# A nanobody against an SCP domain from Deinococcus puniceus

The surface this nanobody covered on the SCP domain-containing protein from Deinococcus puniceus centred on a short strand, where backbone groups offered hydrogen bonds beside two alanines and a tryptophan. Around it lay loops with hydrophobic patches and a helix carrying a glutamate and a glutamine.

Target sequence: MPALPPVPAAAPSRAESELLALVNEFRTSGTLYGDASLRVGTCAAAFSPRPPLGSAAPLAAAAQSHANYLGFNPYSGHSEVGGRPYFTGIGPAERLQVAHLPNAFAGLWPHLAAWGETAAYGYPTARSVLAAWLASPLHCAVLMNPEMTHVGVAYMDSSAAINHHVWVQVFAAYH

Starting nanobody: QVQLQESGGGLVQPGGSLRLSCAASGTTIRRRPFGWYRQAPGKERELVASISRALTIQYAESVEGRFTISRDNVKNTLYLQMNSLKPEDTAMYYCRDESTFSWGQGTQVTVSS

Backbone model:
């Protein structure tokens, strides 16, 4: 198998940096700012530590594009509608392909083995959105998937948006 | 040439179940990403469920706990098991190869009394 090319890092905002840090705190230790209250019964199973996720620029780009779409259009979860502002792909797979088109990222695309996406709006802090996802079995399963190697996150809020405090995470397994 | 053919749609009462099939030819479904999408009358096409190359699965929130995507590598067929069907699930359902973004022809699901 050819060697995995280097994975470029993302340059997150303050809110996005906090979410990245909290995701990796929970994956490795089952705490949010040292609070273990969500650890018990994680995803309807006992907590088990996961490796921390690396940051990845194409995943952050896909997350940011979808967060912008969800902020400025009627909320649609993991789907987008063509012809609307910030459209990049009808589903996560298409948006991920688009995010890997730049030459800097194109070498990573053949190594993408798995992905998952979490999305929400209306949570004013990284802790609050993460707690909500961990309390949801399907979102928790994506976030705690032991095969994932990298994540990209986005936070979007604007006075001009329809939906506020939009958070998107895009997880991937690169082999 | 990859070709996808959906089947298993039909008329069902609320609370009922259907299993959709997507038969693939010209490619194997093993370790290939696929998705199920739907388009209700007057609405845009939306993602319902996806399965990645490494078998990671994701569902739309509107179908969480009611729909199950799976594959049968021997039959080279993708499935969508739909339980507890509601009138808002009425739509044309499509499978898509998420490597090539090729669509199947669609199968109609109608949930009505």
């Amino acid at each position: 198998m050819p060697a995995l090319p280097p994975v470029p890092a993302a340059a997150p905002s303050r809110a996005e940096s906090e979410l990245l840090a909290l995701v990796n705190e929970f994956r490795t230790s089952g705490t949010l700012y040292g609070d273990a209250s969500l650890r018990v019964g994680t995803c309807a199973a006992a907590f088990s530590p996961r490796p921390p996720l690396g940051s990845a620029a194409p995943l952050a780009a896909a997350a940011q594009s979808h967060a912008n779409y969800l902020g400025f259009n009627p909320y649609s979860g993991h789907s987008e509608v063509g012809g609307r502002p910030y459209f990049t792909g009808i589903g996560p797979a298409e948006r991920l392909q688009v995010a890997h088109l730049p030459n800097a990222f194109a070498g990573l695309w053949p190594h993408l083995a798995a992905w998952g996406e979490t999305a929400a709006y209306g949570y004013p802090t990284a802790r609050s959105v993460l707690a909500a996802w961990l309390a949801s079995p399907l979102h928790c399963a994506v976030l705690m998937n032991p095969e994932m190697t990298h994540v990209g996150v986005a936070y979007m809020d604007s006075s001009a948006a329809i939906n506020h405090h939009v958070w998107v995470q895009v997880f991937a397994a690169y082999h | 040439q990859v070709q996808l053919q959906e089947s298993g749609g039909g008329l069902v009462q609320p609370g009922g179940s259907l299993r959709l099939s997507c038969a693939a030819s010209g490619t194997t479904i093993r370790r290939r990403p696929f998705g199920w999408y739907r388009q209700a009358p007057g609405k845009e096409r939306e993602l319902v469920a996806s399965i990645s190359r490494a078998l990671t699965i994701q569902y739309a929130e509107s179908v969480e706990g009611r729909f199950t995507i799976s594959r049968d590598n021997v039959k080279n067929t993708l499935y969508l098991q739909m339980n507890s069907l509601k009138p808002e699930d009425t739509a044309m359902y499509y499978c898509r190869d998420e490597s090539t973004f090729s669509w199947g022809q669609g199968t109609q699901v109608t949930v009505s009394s």

All structures and outcomes here were computed rather than measured, with each swap judged from a prediction of the complex. Numbering runs sequentially along each chain, without an antibody scheme, and residues belong to the nanobody unless labelled as the target's.

At the start, the CDR2 loop lay against the strand, with R53 and A54 forming backbone hydrogen bonds to target A113. In CDR3, R96 made a salt bridge with target E94. Framework residues Y37, E44 and L47 rested on target I90, V81 and P92, respectively. Each mutant was built from, and compared with, the best design so far.

## CDR2 along the strand

The T56S/F101L mutant was predicted to bind better and became the best design so far. T56 had hydrogen-bonded to target N145, whereas the smaller serine touched target A114 and bonded to the backbone of target W115. In CDR3, leucine kept the phenylalanine's contact with target E94, while R53 gained a bond to the backbone of target W109. A closer fit along the strand may explain the gain, though neither swap was tested alone.

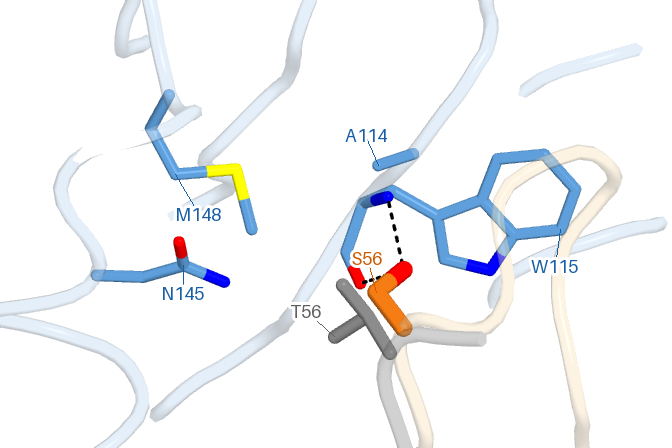
T56S beside target A114, W115 and N145, with the old side chain gray, the new one orange and the target's residues blue. Each close-up shows one of several predicted models, with close polar atoms joined by dashes; the text counts only contacts that most of the models share.

S50V/S52F/Q58H was computed to be strongly unfavorable. V50 reached target W115, but F52 could not reproduce the serine's hydrogen bond to the backbone of target A113, and H58 lacked the glutamine's bond to target H78. S56 also let go of the strand's backbone. The added hydrophobic contact apparently did not repay these polar losses.

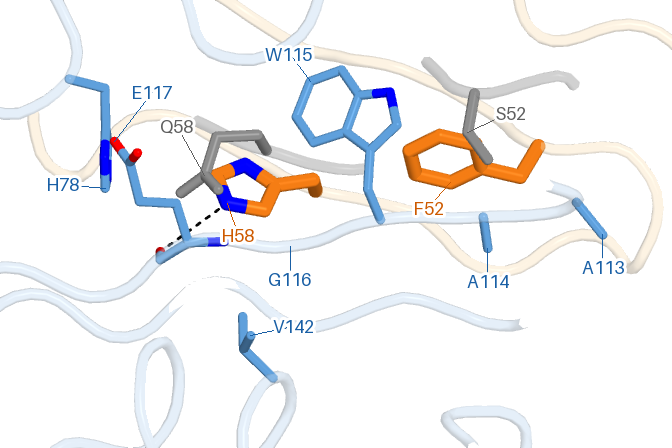
Q58H and S52F with target H78 and the strand from A113 to E117.

Swapping in I57L/Q58F was expected to hurt badly. Position 57 made no lasting contact either way. F58 lay against target H78, E117 and V142, but its ring could not replace the glutamine's hydrogen bonds to target H78 and the E117 backbone, a likely source of the penalty.

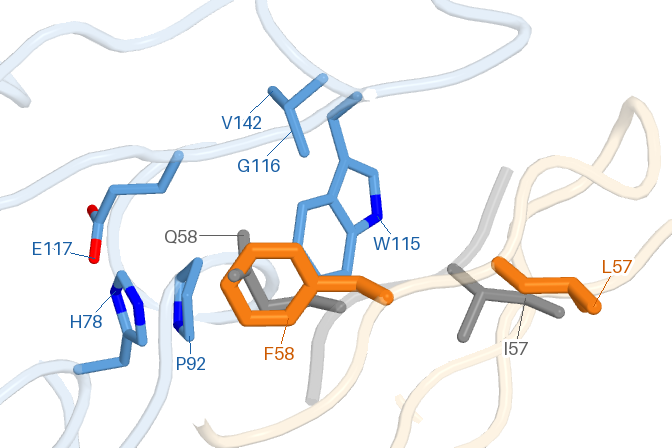
Q58F and I57L near target H78, E117 and V142.

S52D/S99E was predicted to be neutral and was not kept. Aspartate stayed against target A114 and W115, bonding to the backbone of the latter in place of target A113. The E99 backbone bonded to target Q97, while S56 lost its hold on the strand. Gains and losses may have cancelled.

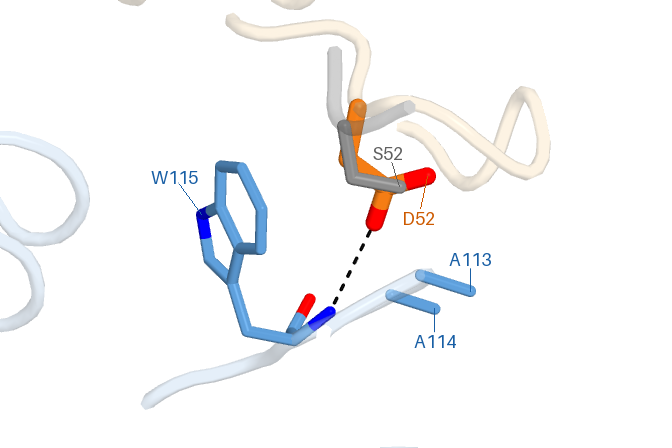
S52D beside target A113, A114 and W115.

## The strand and the neighbouring helices

For R53S/Y59N/R96Y, the prediction was much worse binding. R53 had bonded to the backbone of target W109, L112 and A113, and R96 had supplied the salt bridge, whereas Y59 only grazed the target. Removing both arginines was plausibly costly, but the mutant could not be placed reliably enough to read its contacts.

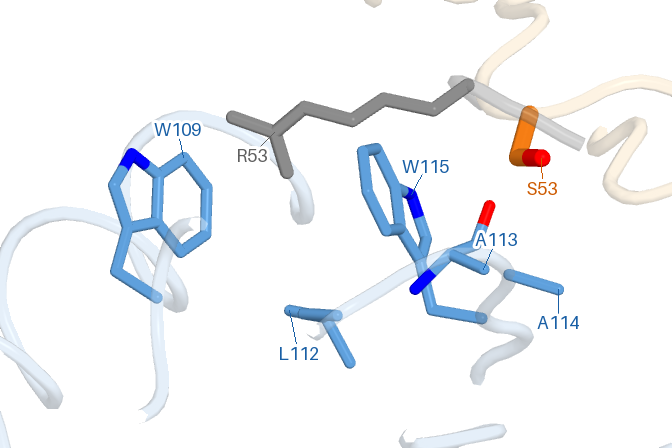
R53S laid onto the earlier design's pose, near target W109, L112 and A113.

S52R/R53N was predicted to be highly deleterious. R52 took over bonds to the backbone of target L112 and A113, and N53 also bonded to the latter. However, the backbone-to-backbone pairing of positions 53 and 54 with target A113 disappeared, suggesting that side-chain bonds were a poor substitute for it.

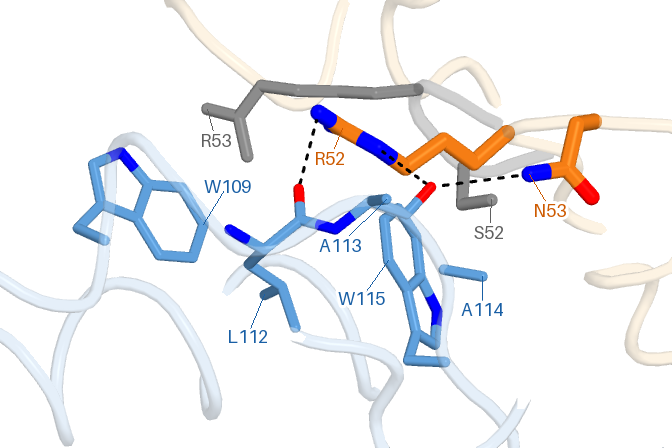
S52R and R53N with target L112, A113 and W115.

The S52N/R53W/Y59W mutant was also predicted to bind far worse. W53 lay against target E147, and W59 met target H78, G116 and E117. N52 bonded to the backbone of target W115, but positions 52 to 54 all lost their bonds to target A113. The bulky rings may have pushed the loop out of register.

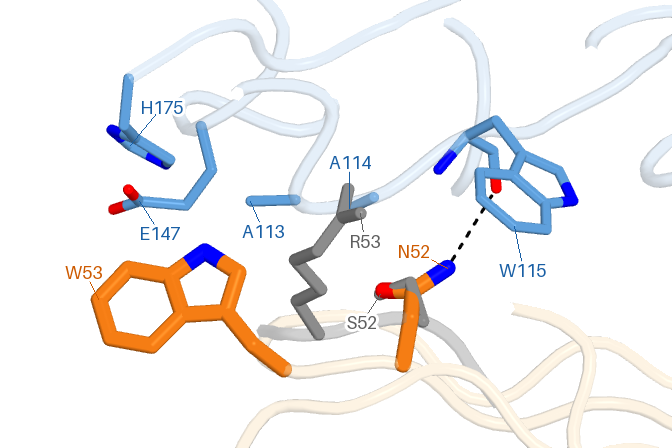
R53W and S52N near target A113, W115 and E147, with the old binder laid onto the new pose.

S52L/S56N/S99I was expected to hurt severely. It replaced both serines that bonded to the strand's backbone, and no trustworthy complex emerged. Leucine's side chain cannot hydrogen-bond, which makes position 52 a suspect, though the swaps were not separated.

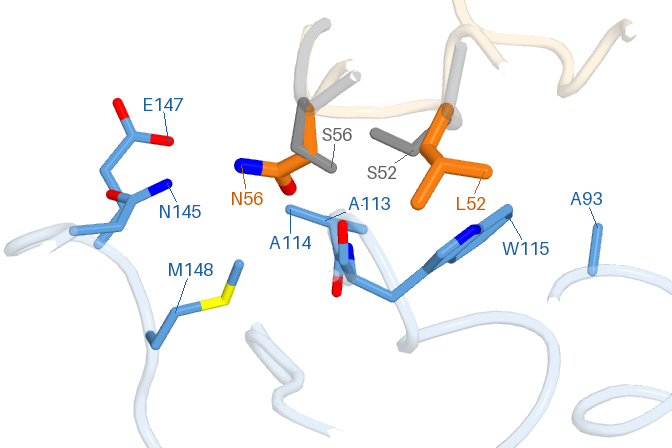
S56N and S52L laid onto the earlier design's pose, near target A114, W115 and N145.

The pair S56Y/R96L was computed to be very unfavorable. It put a large ring where a serine had fitted beside target A114 and removed the charge facing target E94. Either could have mattered, since the new binding geometry was uncertain.

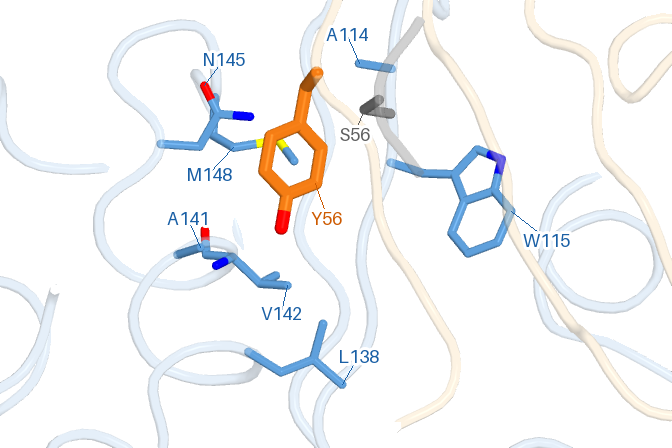
S56Y among target A114, W115, N145 and M148.

With S52K/Y59G/S99N, predicted binding fell sharply. The nanobody had no well-defined placement. Y59 and S99 had made only glancing contact, so a long lysine at the strand is a plausible cause, although glycine may also have loosened the binder's backbone.

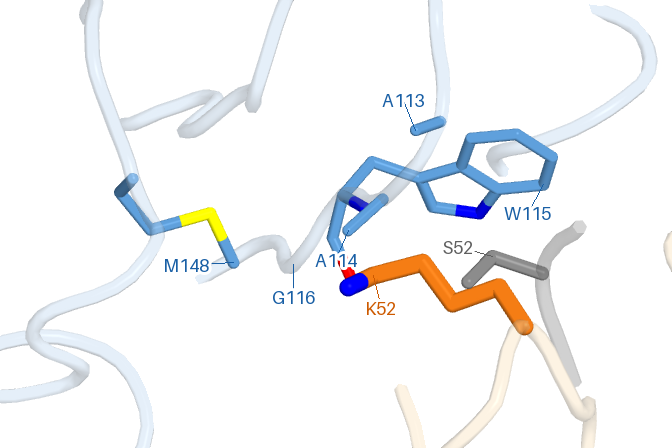
S52K laid onto the earlier design's pose, beside target A113, A114 and W115.

## The CDR2 tip and the CDR3 flank

F34L/A54S/L55G was predicted to be beneficial, and all three swaps were carried forward. S54 preserved the backbone pairing with target A113 and added hydrogen bonds to that residue's backbone and to target E147. Positions 34 and 55 had no stable target contact before or after. The new hydroxyl may have helped, but so might a glycine that eased the turn or a change in the nanobody's internal packing.

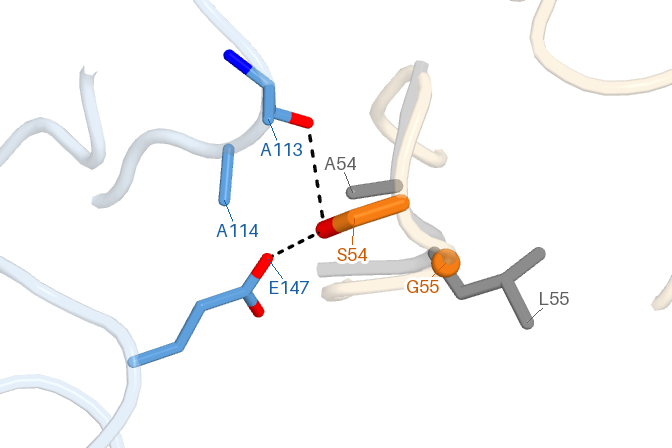
A54S and L55G near target A113, A114 and E147.

Against this new best design so far, S52W/Q58N/L101E was predicted to bind much worse. Its contacts could not be assigned with confidence. Tryptophan may have crowded the strand, asparagine shortened the reach toward target H78, and glutamate put a negative charge where leucine had touched target E94.

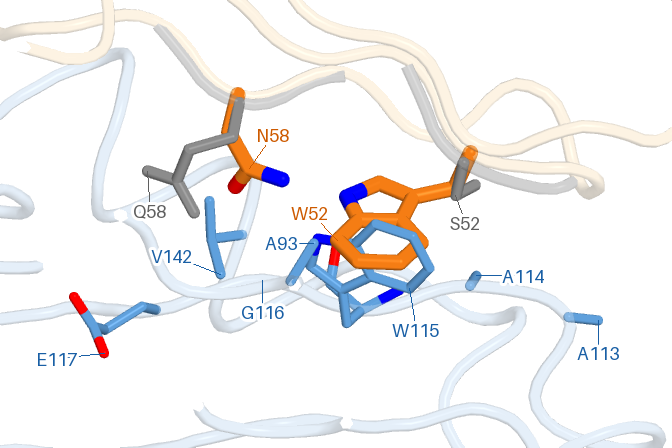
S52W and Q58N laid onto the earlier design's pose, along target A113 to E117.

The CDR3 mutant R96F/S99N/L101M was computed to be strongly unfavorable. Previously, R96 had paired with target E94, the S99 backbone had bonded to target Q97, and L101 had touched both. No dependable pose remained, and the missing positive charge is a likely contributor.

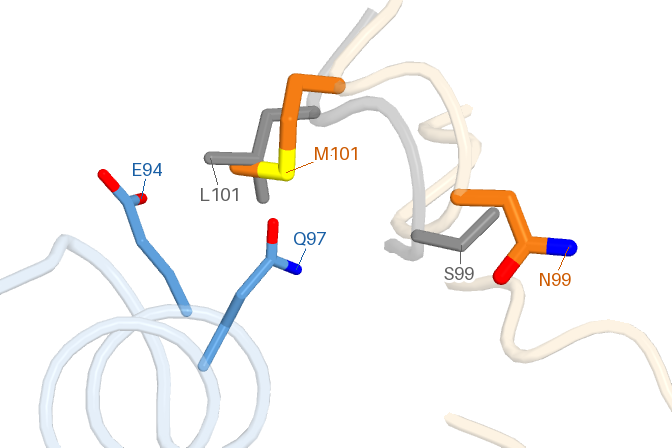
L101M and S99N laid onto the earlier design's pose, beside target E94 and Q97.

S54I/Y59V/L101N was expected to hurt a great deal. I54 kept the backbone pairing but lost the serine's side-chain bonds, and V59 largely withdrew from target L138. N101 exchanged packing against the helix for a bond to target Q97. Losses at separate sites may have added up.

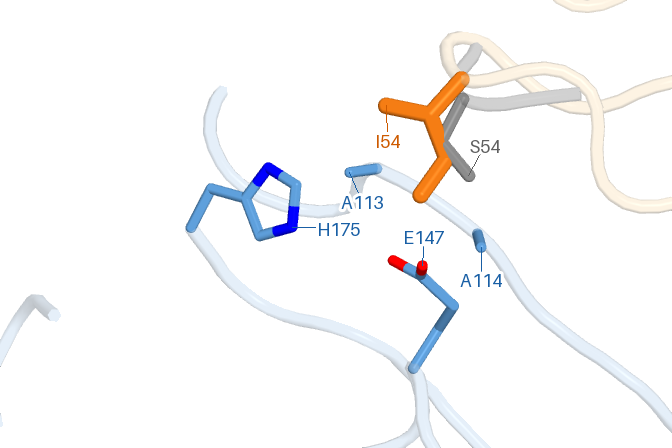
S54I with target A113, A114, E147 and H175.

Much weaker binding was predicted for S54K/R96P/S99I. The hydroxyl that reached target E147 was gone, as was the arginine facing target E94, and proline could have distorted the base of CDR3. Without a credible pose, these causes could not be told apart.

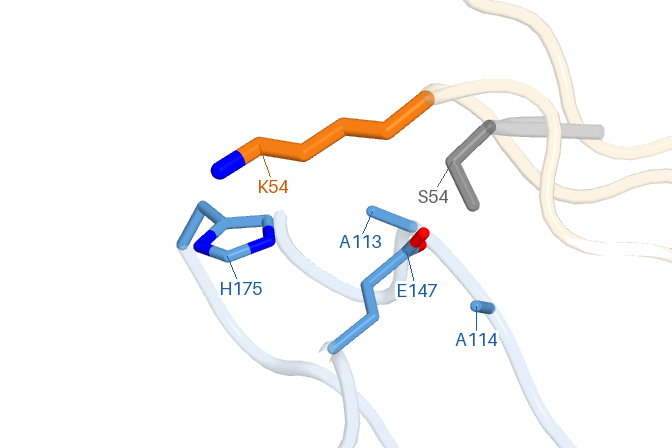
S54K near target A113, E147 and H175.

S52Q/R53G/S54G was predicted to be severely deleterious. All three original residues had bonded to target A113, and the mutant found no convincing position. Together with G55, the swaps created a run of glycines that may have left the loop too flexible.

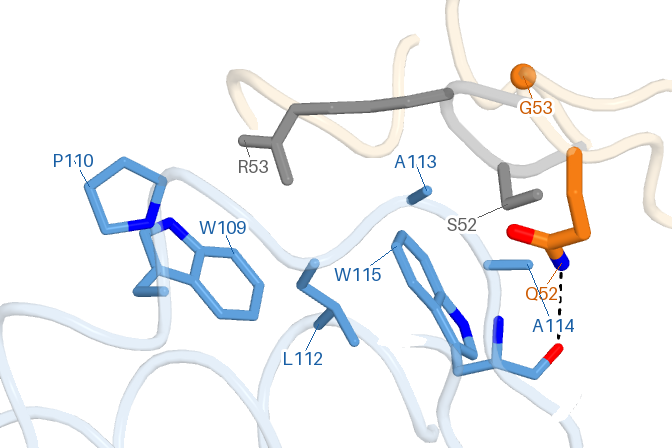
S52Q and R53G near target W109, L112, A113 and W115.

The R53H/R96I mutant was computed to be far less favorable. It replaced the arginines that had reached the backbone of target L112 and the side chain of target E94. Its placement was unreliable, as with every other mutant lacking R96.

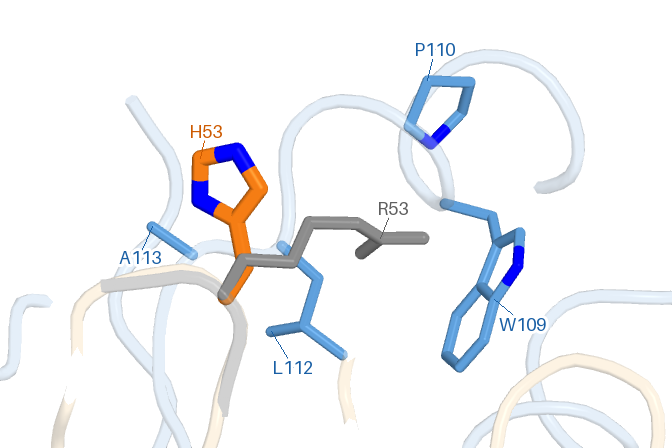
R53H laid onto the earlier design's pose, near target W109, L112 and A113.

S54L/S99I was expected to make little difference, and the best design so far stood. L54 lost the hydroxyl's bonds but retained the backbone pairing with target A113, while I99 only brushed target Q97. This suggests that the backbone mattered more than the side chain at position 54, and that the bond to target E147 was dispensable.

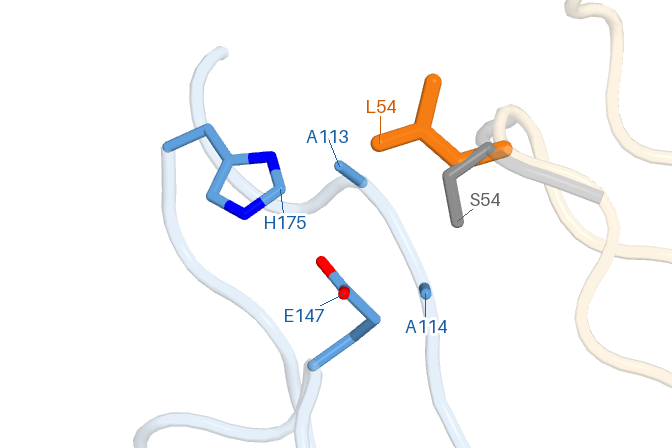
S54L beside target A113, A114 and E147.

## The whole interface

The best design overall combined T56S/F101L with F34L/A54S/L55G. It was predicted to bind far better than the starting nanobody, with a confidently modelled interface.

Final sequence: QVQLQESGGGLVQPGGSLRLSCAASGTTIRRRPLGWYRQAPGKERELVASISRSGSIQYAESVEGRFTISRDNVKNTLYLQMNSLKPEDTAMYYCRDESTLSWGQGTQVTVSS

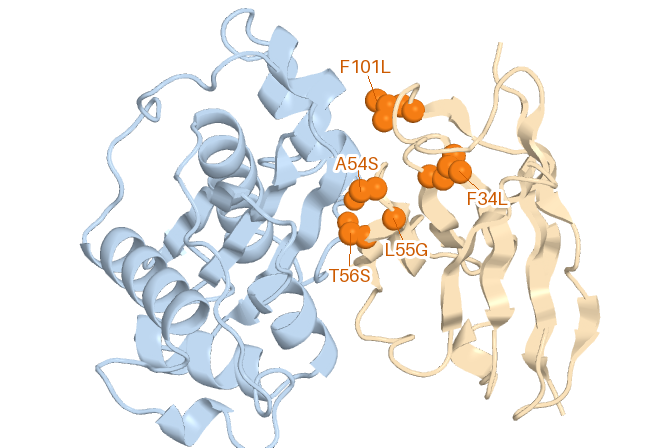
The final complex, with the target pale blue, the binder pale orange and the side chains that differ from the start as orange spheres.

The predictions favored a CDR2 that paired the backbone of positions 53 and 54 with target A113, supported by a small polar residue at 52, arginine at 53 and serine at 56. Glutamine at 58 suited target H78 and E117. On the helix, they favored R96 opposite target E94 with leucine at 101, while Y37, L47 and W103 covered the hydrophobic patch at target I90 and P92.

Positions 54 and 99 tolerated some variety. The predictions disfavored mutants with bulky residues at 52 or 56, rings at 58, a glycine-rich CDR2 tip or the loss of either arginine, although each of these changes was tested only alongside other swaps.